The binder covers a mixed surface of helices, strands and loops on an acetyltransferase from Saezia sanguinis. It is a 64-residue minibinder, with two helices that reach the target and a loop at each end. All structures and effects on binding here are computed, not measured, and may be mistaken.

Target sequence: MNVSRLNALLKPSGDFGEFHWQINTWSQLNQGATAVRDAVFSKEQMVPTDMDLDGHDIEAVHILVTTADGTPVATGRMTKEGDGVSRIGRMAVLFNCRGNGLGKLMLTELMKFARRRRDHAIVIHAQSYAIGFYKKQGFEVFGEPFMEVNIPHVTMRVAL

Starting binder: RIRLTEEEFEEASREYMSQLYERMLPRALSKVSSPEERRRVRRRLEDFFDDLKNNGGDFIFYPQ

Predicted complex (target, then binder):
Amino acid sequence: MNVSRLNALLKPSGDFGEFHWQINTWSQLNQGATAVRDAVFSKEQMVPTDMDLDGHDIEAVHILVTTADGTPVATGRMTKEGDGVSRIGRMAVLFNCRGNGLGKLMLTELMKFARRRRDHAIVIHAQSYAIGFYKKQGFEVFGEPFMEVNIPHVTMRVAL
Amino acid sequence: RIRLTEEEFEEASREYMSQLYERMLPRALSKVSSPEERRRVRRRLEDFFDDLKNNGGDFIFYPQ
Repeated sequence: MNVSRLNALLKPSGDFGEFHWQINTWSQLNQGATAVRDAVFSKEQMVPTDMDLDGHDIEAVHILVTTADGTPVATGRMTKEGDGVSRIGRMAVLFNCRGNGLGKLMLTELMKFARRRRDHAIVIHAQSYAIGFYKKQGFEVFGEPFMEVNIPHVTMRVAL
Repeated sequence: RIRLTEEEFEEASREYMSQLYERMLPRALSKVSSPEERRRVRRRLEDFFDDLKNNGGDFIFYPQ
């Protein structure tokens, strides 16, 4: 396998309409991911910055979606939970870019990445209104609801 | 982690969505001043939250 094919497997990217997406490390994507997460979590949802930045970004893979001119508009994170299980979180789409399918795009591409690296399951902590969205992607409710960061969640899981 | 019954989850979720709306509304209104524009912004935001409840979220902002 040549270097170009290896990069395509480890750092996949593509177009989605007028948007561009890429999966990479925190060292490569932190500026764009931080910009989107600050806009959505800190400013829109008023989540304290130290609850957003939990120290796990450096070990995770990230997805970043940009406009054609390179403006970050959506991001997501995937961390390892151990034993071939990964967790998707920190999913955020800028308010003005919602309704374009970016959440589904990001989830789809992260799930593909997890399959290629031989993960056998993905978990997420879903807010109530997102349960339908994740069910459409094959997730099912797993366990009892709970409070996290004063926001009600439920764990959802999919086998890969 | 504080566990919830299904009934507690539904109630807490409704309360969170209401609080989120109350936080977003002043920010959306801060950029407009006319009564007509303010009513339009309010209607659009209410429609957005109704769409959230009905369609879930390919757009969702999660701190998880």

Each variant is compared with the parent, meaning the best design so far. Substitutions are always in the binder, and target residues are identified as such.

Problem: What does R1F/L20K, in the N-terminal loop and first helix, do to the starting design?

Solution: Predicted affinity falls, and the variant cannot be placed reliably on the target. In the parent, R1 rests on target F146 and L20 on target Q45. Lysine may suit the leucine's spot poorly, but either substitution could be responsible.

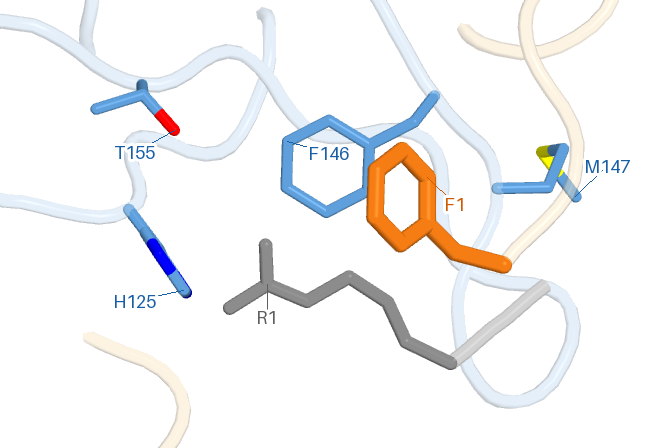
R1F beside target F146 and M147, with the old side chain gray, the new one orange and target residues blue. These views use one predicted model apiece and draw its polar contacts as dashes; the description keeps to bonds found in a majority of the models.

Problem: How does R27F/Q64S, in the first helix and at the C-terminus, fare?

Solution: The modelled interaction gets stronger. R27 only grazed target K43, whereas F27 lies against target K43 and E44, plausibly covering their nonpolar stems without bringing a like charge to the lysine. S64 replaces a loosely held glutamine and hydrogen-bonds to target E148 and, through its backbone, target R87. The credit cannot be divided, and this variant becomes the parent.

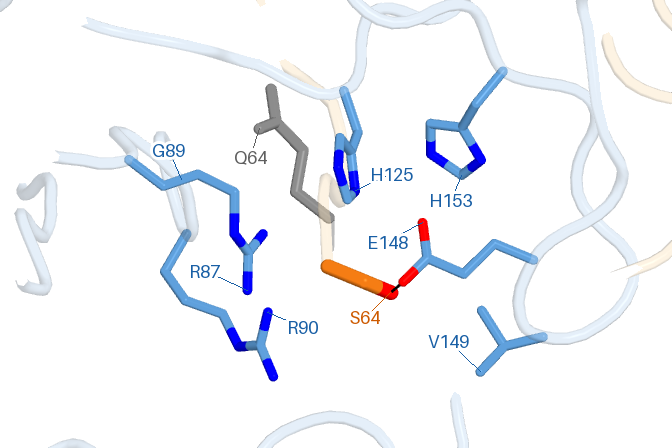
Q64S with target R87, E148 and H153.

Problem: What follows from E6I/L20I/R23K in the first helix, together with F61Y in the C-terminal loop?

Solution: Predicted affinity decreases. K23 keeps contact with target M46 but lacks the arginine's hydrogen bond to the backbone of target Q45. F61 was nestled among target M91, Q127, A130 and Y134; Y61 instead makes a backbone hydrogen bond to target Y129. Either loss could matter, while I20 still meets target Q45 and I6 has no lasting contact.

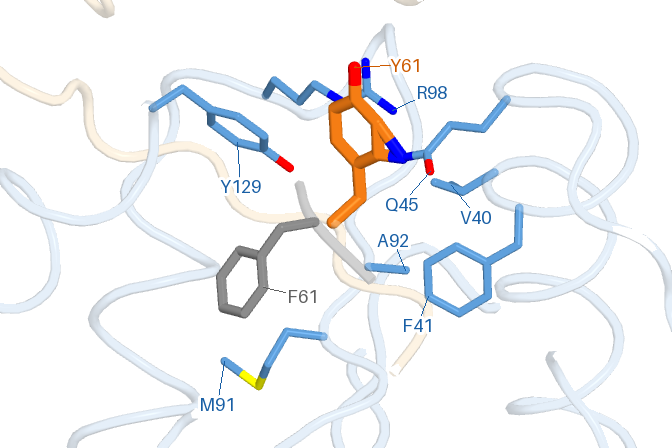
F61Y with target Q45, M91 and Y129.

Problem: What is the effect of F9Y alone, in the first helix?

Solution: The added hydroxyl is predicted to be harmful. Like F9, Y9 sits among target S128, I131, P145 and P152 through V154, and it adds a hydrogen bond to the backbone of target S128. Elsewhere, binder R44 leaves target F95. The contacts do not clearly explain the result, though burying a polar group may cost more than its bond repays.

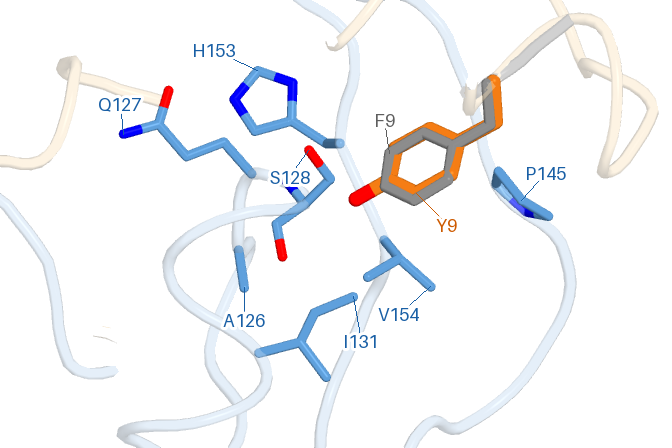
F9Y among target S128, I131, P145 and V154.

Problem: How does E6K/F9N/A12S/S64I, spanning the first helix and C-terminus, compare with the parent?

Solution: The modelled interaction gets weaker. N9 hydrogen-bonds to target S128 and touches target P145, but gives up the rest of the phenylalanine's pocket. I64 trades the serine's hydrogen bonds for contact with target H153. S12 stays on target P152 and K6 has no stable partner, so positions 9 and 64 are the likelier causes.

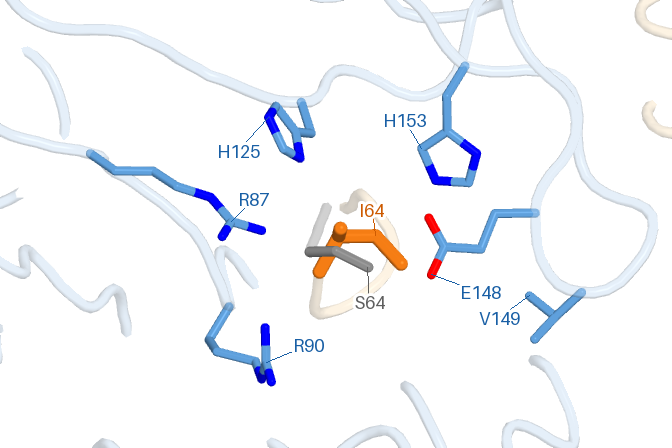
S64I near target R87, E148 and H153.

Problem: What happens with L4M/F48L/F59Y/P63K, in the end loops and second helix?

Solution: Predicted affinity falls. K63 reaches target F41, M51, D52 and R90, far more than proline did, but sets its positive charge beside that arginine. L48 loses the phenylalanine's contact with target R98, Y59 shifts from target Y129 to R98, and M4 slips off target M147. Charge repulsion and lost packing are both plausible causes.

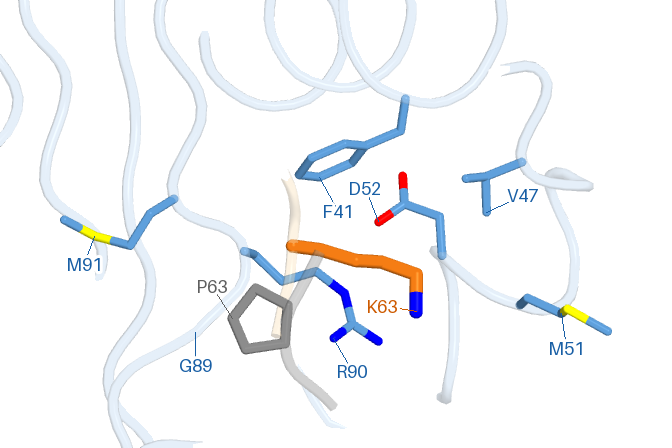
P63K among target F41, M51, D52 and R90.

Problem: What does R3E/L4E/F9Y/R44D, in the N-terminal loop and both helices, do?

Solution: Predicted affinity drops sharply, and no dependable binding arrangement emerges. In the parent, R3 is peripheral, L4 covers target P145, F146 and M147, and R44 touches target F95 and hydrogen-bonds to target N96. Acids are probably poor stand-ins for L4 and R44, and F9Y was already unfavorable alone.

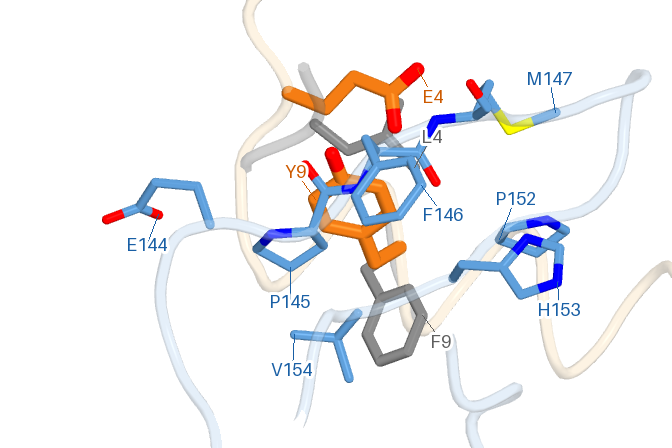
F9Y and L4E overlaid on the parent's pose, near target P145, F146, M147 and P152.

Problem: How does L4D/Y16I/F48M/P63N, spread over both helices and both end loops, fare?

Solution: The modelled interaction gets much weaker, with the binder's position left uncertain. The parent's Y16 lies on target I151 and P152, F48 meets target R98, and P63 makes only glancing contact. Position 4 again receives a charge against a nonpolar patch, a reasonable suspect, though nothing isolates it.

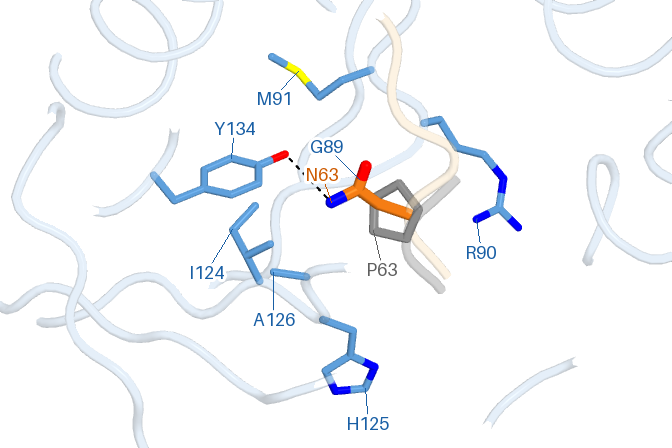
P63N near target G89, R90 and H125.

Problem: What comes of E6Q/M17L/L20F in the first helix, plus D58T in the C-terminal loop?

Solution: Predicted affinity decreases greatly, and the complex has no trustworthy model. D58 had hydrogen-bonded to the backbone of target G99 and G103. Carboxylates suit the exposed amides of glycine-rich loops, so threonine may be a poor substitute. Reshaping M17 against target Y129, or L20 against target Q45, could also contribute.

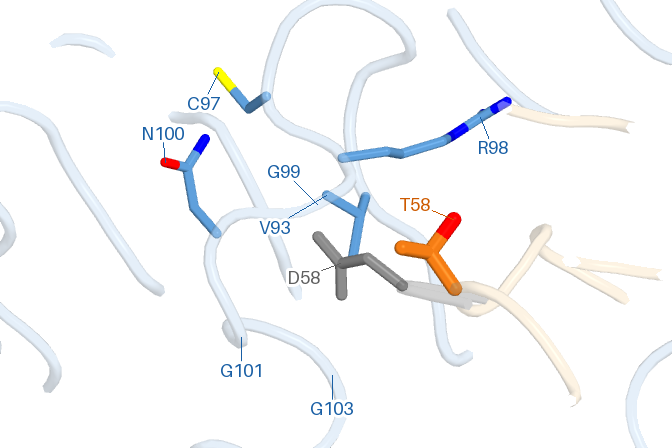
D58T beside target R98, G99, G101 and G103.

Problem: What does A28H alone, in the first helix, change?

Solution: Predicted affinity rises. Alanine had no lasting contact, but histidine hydrogen-bonds to target E44 and leans on both that residue and target F95. A polar aromatic ring seems well matched to an acid next to a phenyl ring. Binder F48 also gains contact with target F95, and H28 is carried into the new parent.

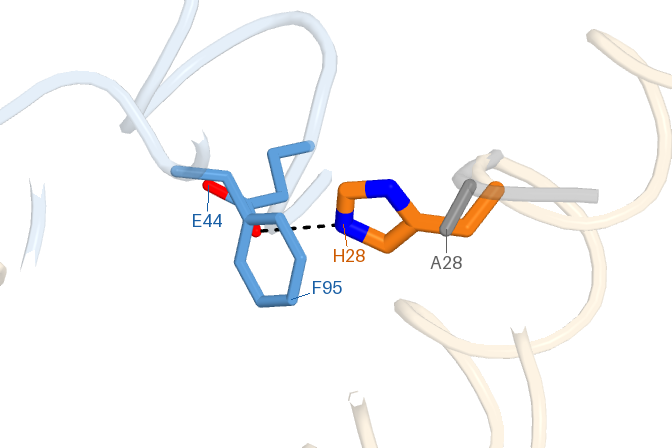
A28H with target E44 and F95.

Problem: What is the effect of L4M/A12E, in the N-terminal loop and first helix?

Solution: The pair is predicted to be harmless, leaving affinity about level. M4 preserves the leucine's backbone hydrogen bond to target P145 and its nonpolar contacts, and also reaches target P152. E12 stays on target P152 and adds target M147. The extra contacts bring no clear gain, so the parent stands.

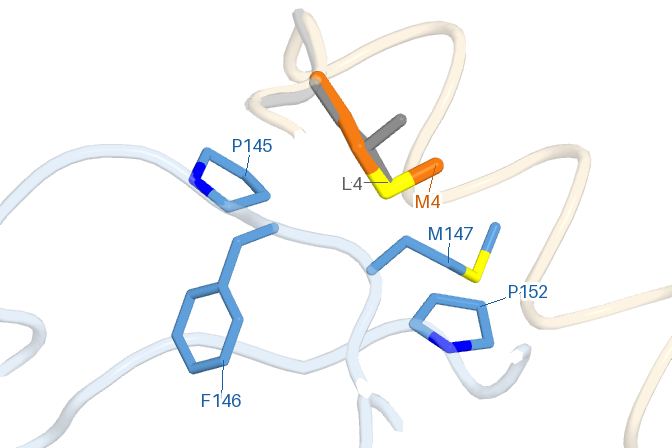
L4M along target P145, F146, M147 and P152.

Problem: How does L4N/F9N/S13T/F27V, in the N-terminal loop and first helix, compare?

Solution: The modelled interaction gets weaker. N4 and N9 add hydrogen bonds, to the backbones of target F146 and H153 respectively, but N9 vacates most of the phenylalanine's pocket. T13 loses the serine's bond to target S128, and V27 hardly reaches target K43 and E44. The new polar bonds apparently cannot make up for these losses.

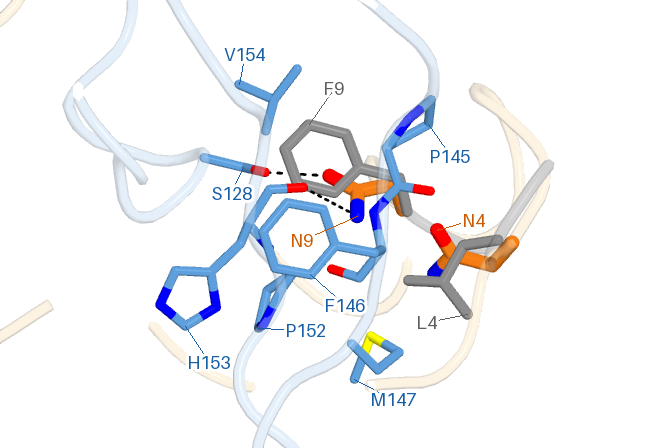
F9N and L4N near target S128, P145, F146 and H153.

Problem: What happens with R14E/F48M/Y62F/P63L, in both helices and the C-terminal loop?

Solution: Predicted affinity increases. Where proline touched only target R90, L63 also reaches target F41, V47, M51 and D52, and its backbone hydrogen-bonds with target R90. F62 forms a backbone bond with target M91 and settles against target Q127, Y129 and A130. Leucine has the amide hydrogen that proline lacks, which may help the tail pair with this target strand.

E14 adds a hydrogen bond to target Y129, where arginine had no stable contact, and M48 keeps the contacts with target F95 and R98. No substitution can be credited alone, and all four enter the parent.

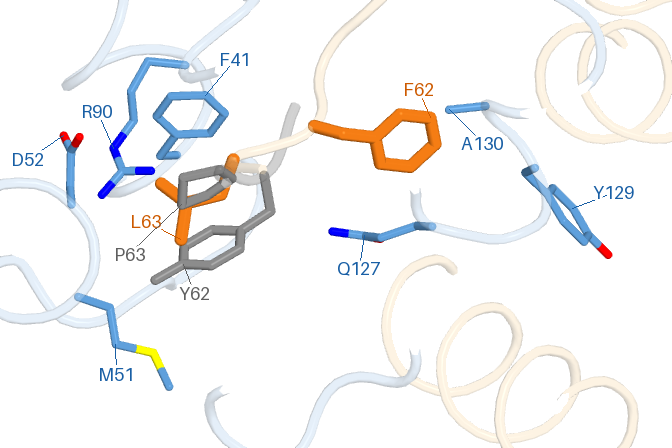
Y62F and P63L with target F41, M51, R90, Q127 and Y129.

Problem: What does L63D alone, in the C-terminal loop, do?

Solution: This substitution is predicted to be harmful. D63 forms salt bridges with target R87 and R90, but abandons target F41, V47, M51 and D52. Binder S13 also loses its bond to target S128. Filling the largely nonpolar pocket appears to be worth more than pairing with the nearby charges.

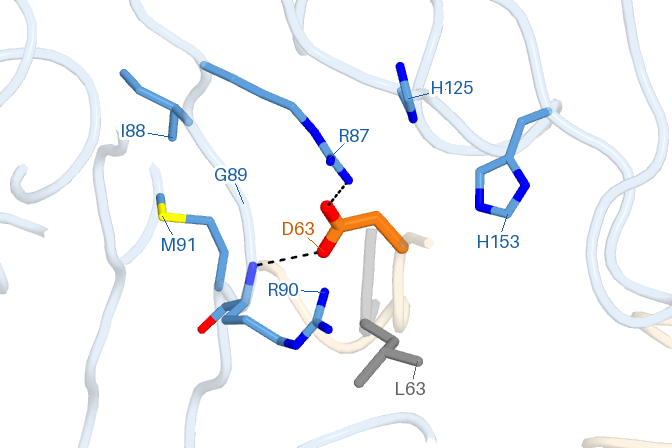
L63D near target R87, G89, R90 and H125.

Problem: How does M24R/S64Q, in the first helix and at the C-terminus, fare?

Solution: Predicted affinity falls steeply. R24 keeps the methionine's contact with target E44 but loses target Q45. Q64 gives up the serine's hydrogen bond to target H153 and rests on target H125 and E148. Binder E14 also leaves target Y129, and L20 leaves target Q45. The first helix may have shifted, although these changes do not fully explain so large a drop.

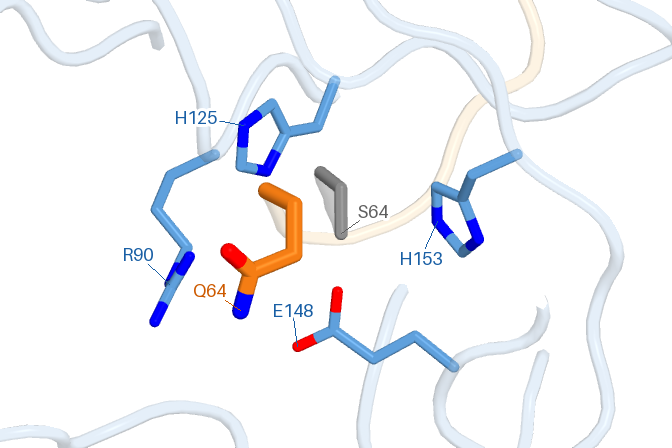
S64Q with target H125, E148 and H153.

Problem: What follows from F9R/L63Y, in the first helix and C-terminal loop?

Solution: The modelled interaction gets weaker. R9 hydrogen-bonds to target S128 but loses target I131 and P152 through V154. Y63 bonds to the backbone of target M51, yet lacks the leucine's contacts with target F41 and V47 and its backbone bonds to target R90. Both sites exchange nonpolar packing for a polar bond, and either could explain the decline.

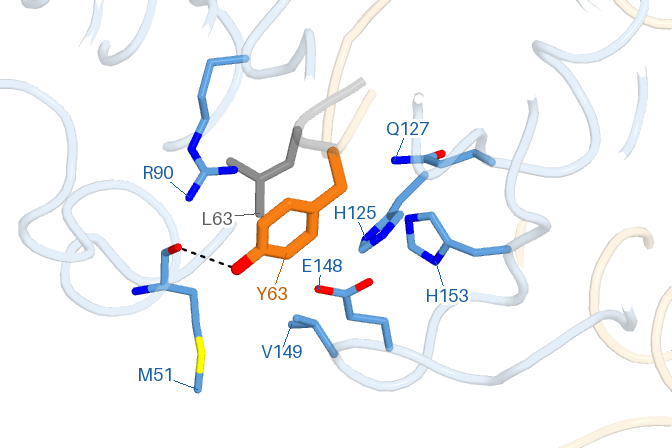
L63Y near target M51, R90 and V149.

Problem: What is the effect of S13L/E14L/M24N in the first helix, with G57Y in the C-terminal loop?

Solution: Predicted affinity decreases markedly, and the binder finds no convincing placement. Leucines cannot make the side-chain hydrogen bonds of S13 and E14 to target S128 and Y129. Asparagine shortens the side chain that lay on target E44 and Q45, and tyrosine may crowd a loop where glycine just skirted target F133. These effects cannot be separated.

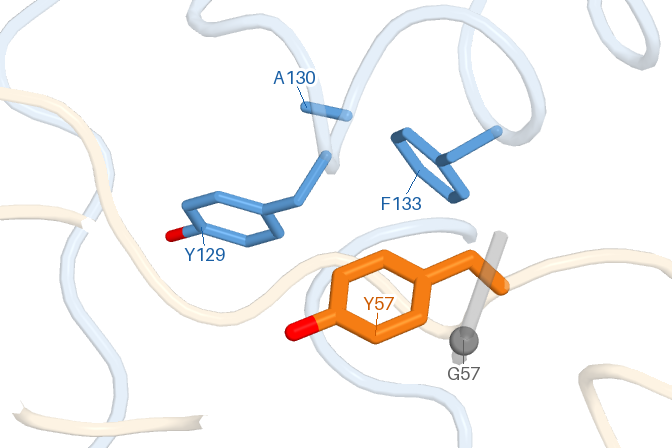
G57Y near target Y129, A130 and F133.

Problem: What does F9D/R44M, one substitution in each helix, do?

Solution: Predicted affinity falls. D9 bonds to target S128 and touches target P145 but leaves the rest of the pocket, while binder S13 and E14 lose their hydrogen bonds. M44 still meets target F95, but without the arginine's bonds to that residue's backbone and to target N96. Both substitutions plausibly contribute.

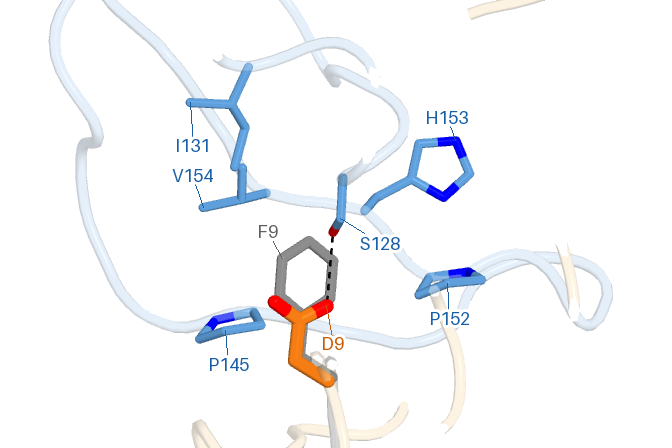
F9D among target S128, I131, P145 and P152.

The best design overall carries R14E/R27F/A28H/F48M/Y62F/P63L/Q64S. Its predicted affinity is far above that of the start, and its interface is modelled with confidence.

Final binder: RIRLTEEEFEEASEEYMSQLYERMLPFHLSKVSSPEERRRVRRRLEDMFDDLKNNGGDFIFFLS

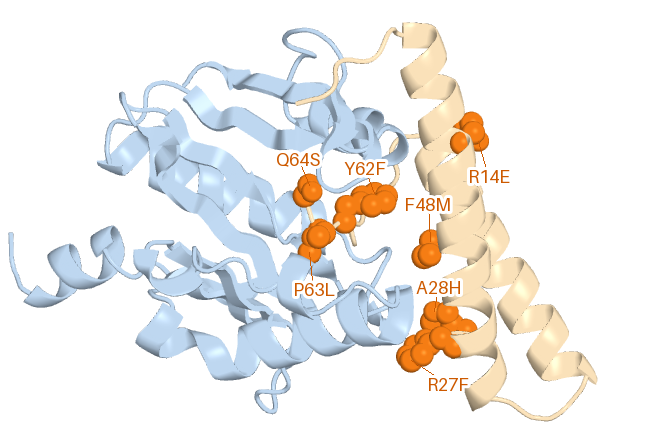
The whole final complex, with the target pale blue, the binder pale orange and side chains that differ from the start as orange spheres.

For this target, the predictions favor nonpolar anchors at both ends of the binder. Position 9 does best with phenylalanine among target I131, P145, P152 and V154, and position 4 accepts leucine or methionine along target P145 to M147. In the tail, leucine at 63 suits the pocket of target F41, V47 and M51, supported by backbone hydrogen bonds from positions 60, 62 and 63 to target V93, M91 and R90.

Between these anchors, histidine at 28 is favored against target E44 and F95. With less direct evidence, the predictions also favor F27 and M24 near target E44, a small polar residue at 64, and the hydrogen bonds of S13, E14, R23, R44 and D58. They argue against polar or charged side chains at 4 and 9, including tyrosine at 9, and against charge or a bulky ring at 63. At these anchors, a new hydrogen bond or salt bridge is not expected to repay lost nonpolar packing.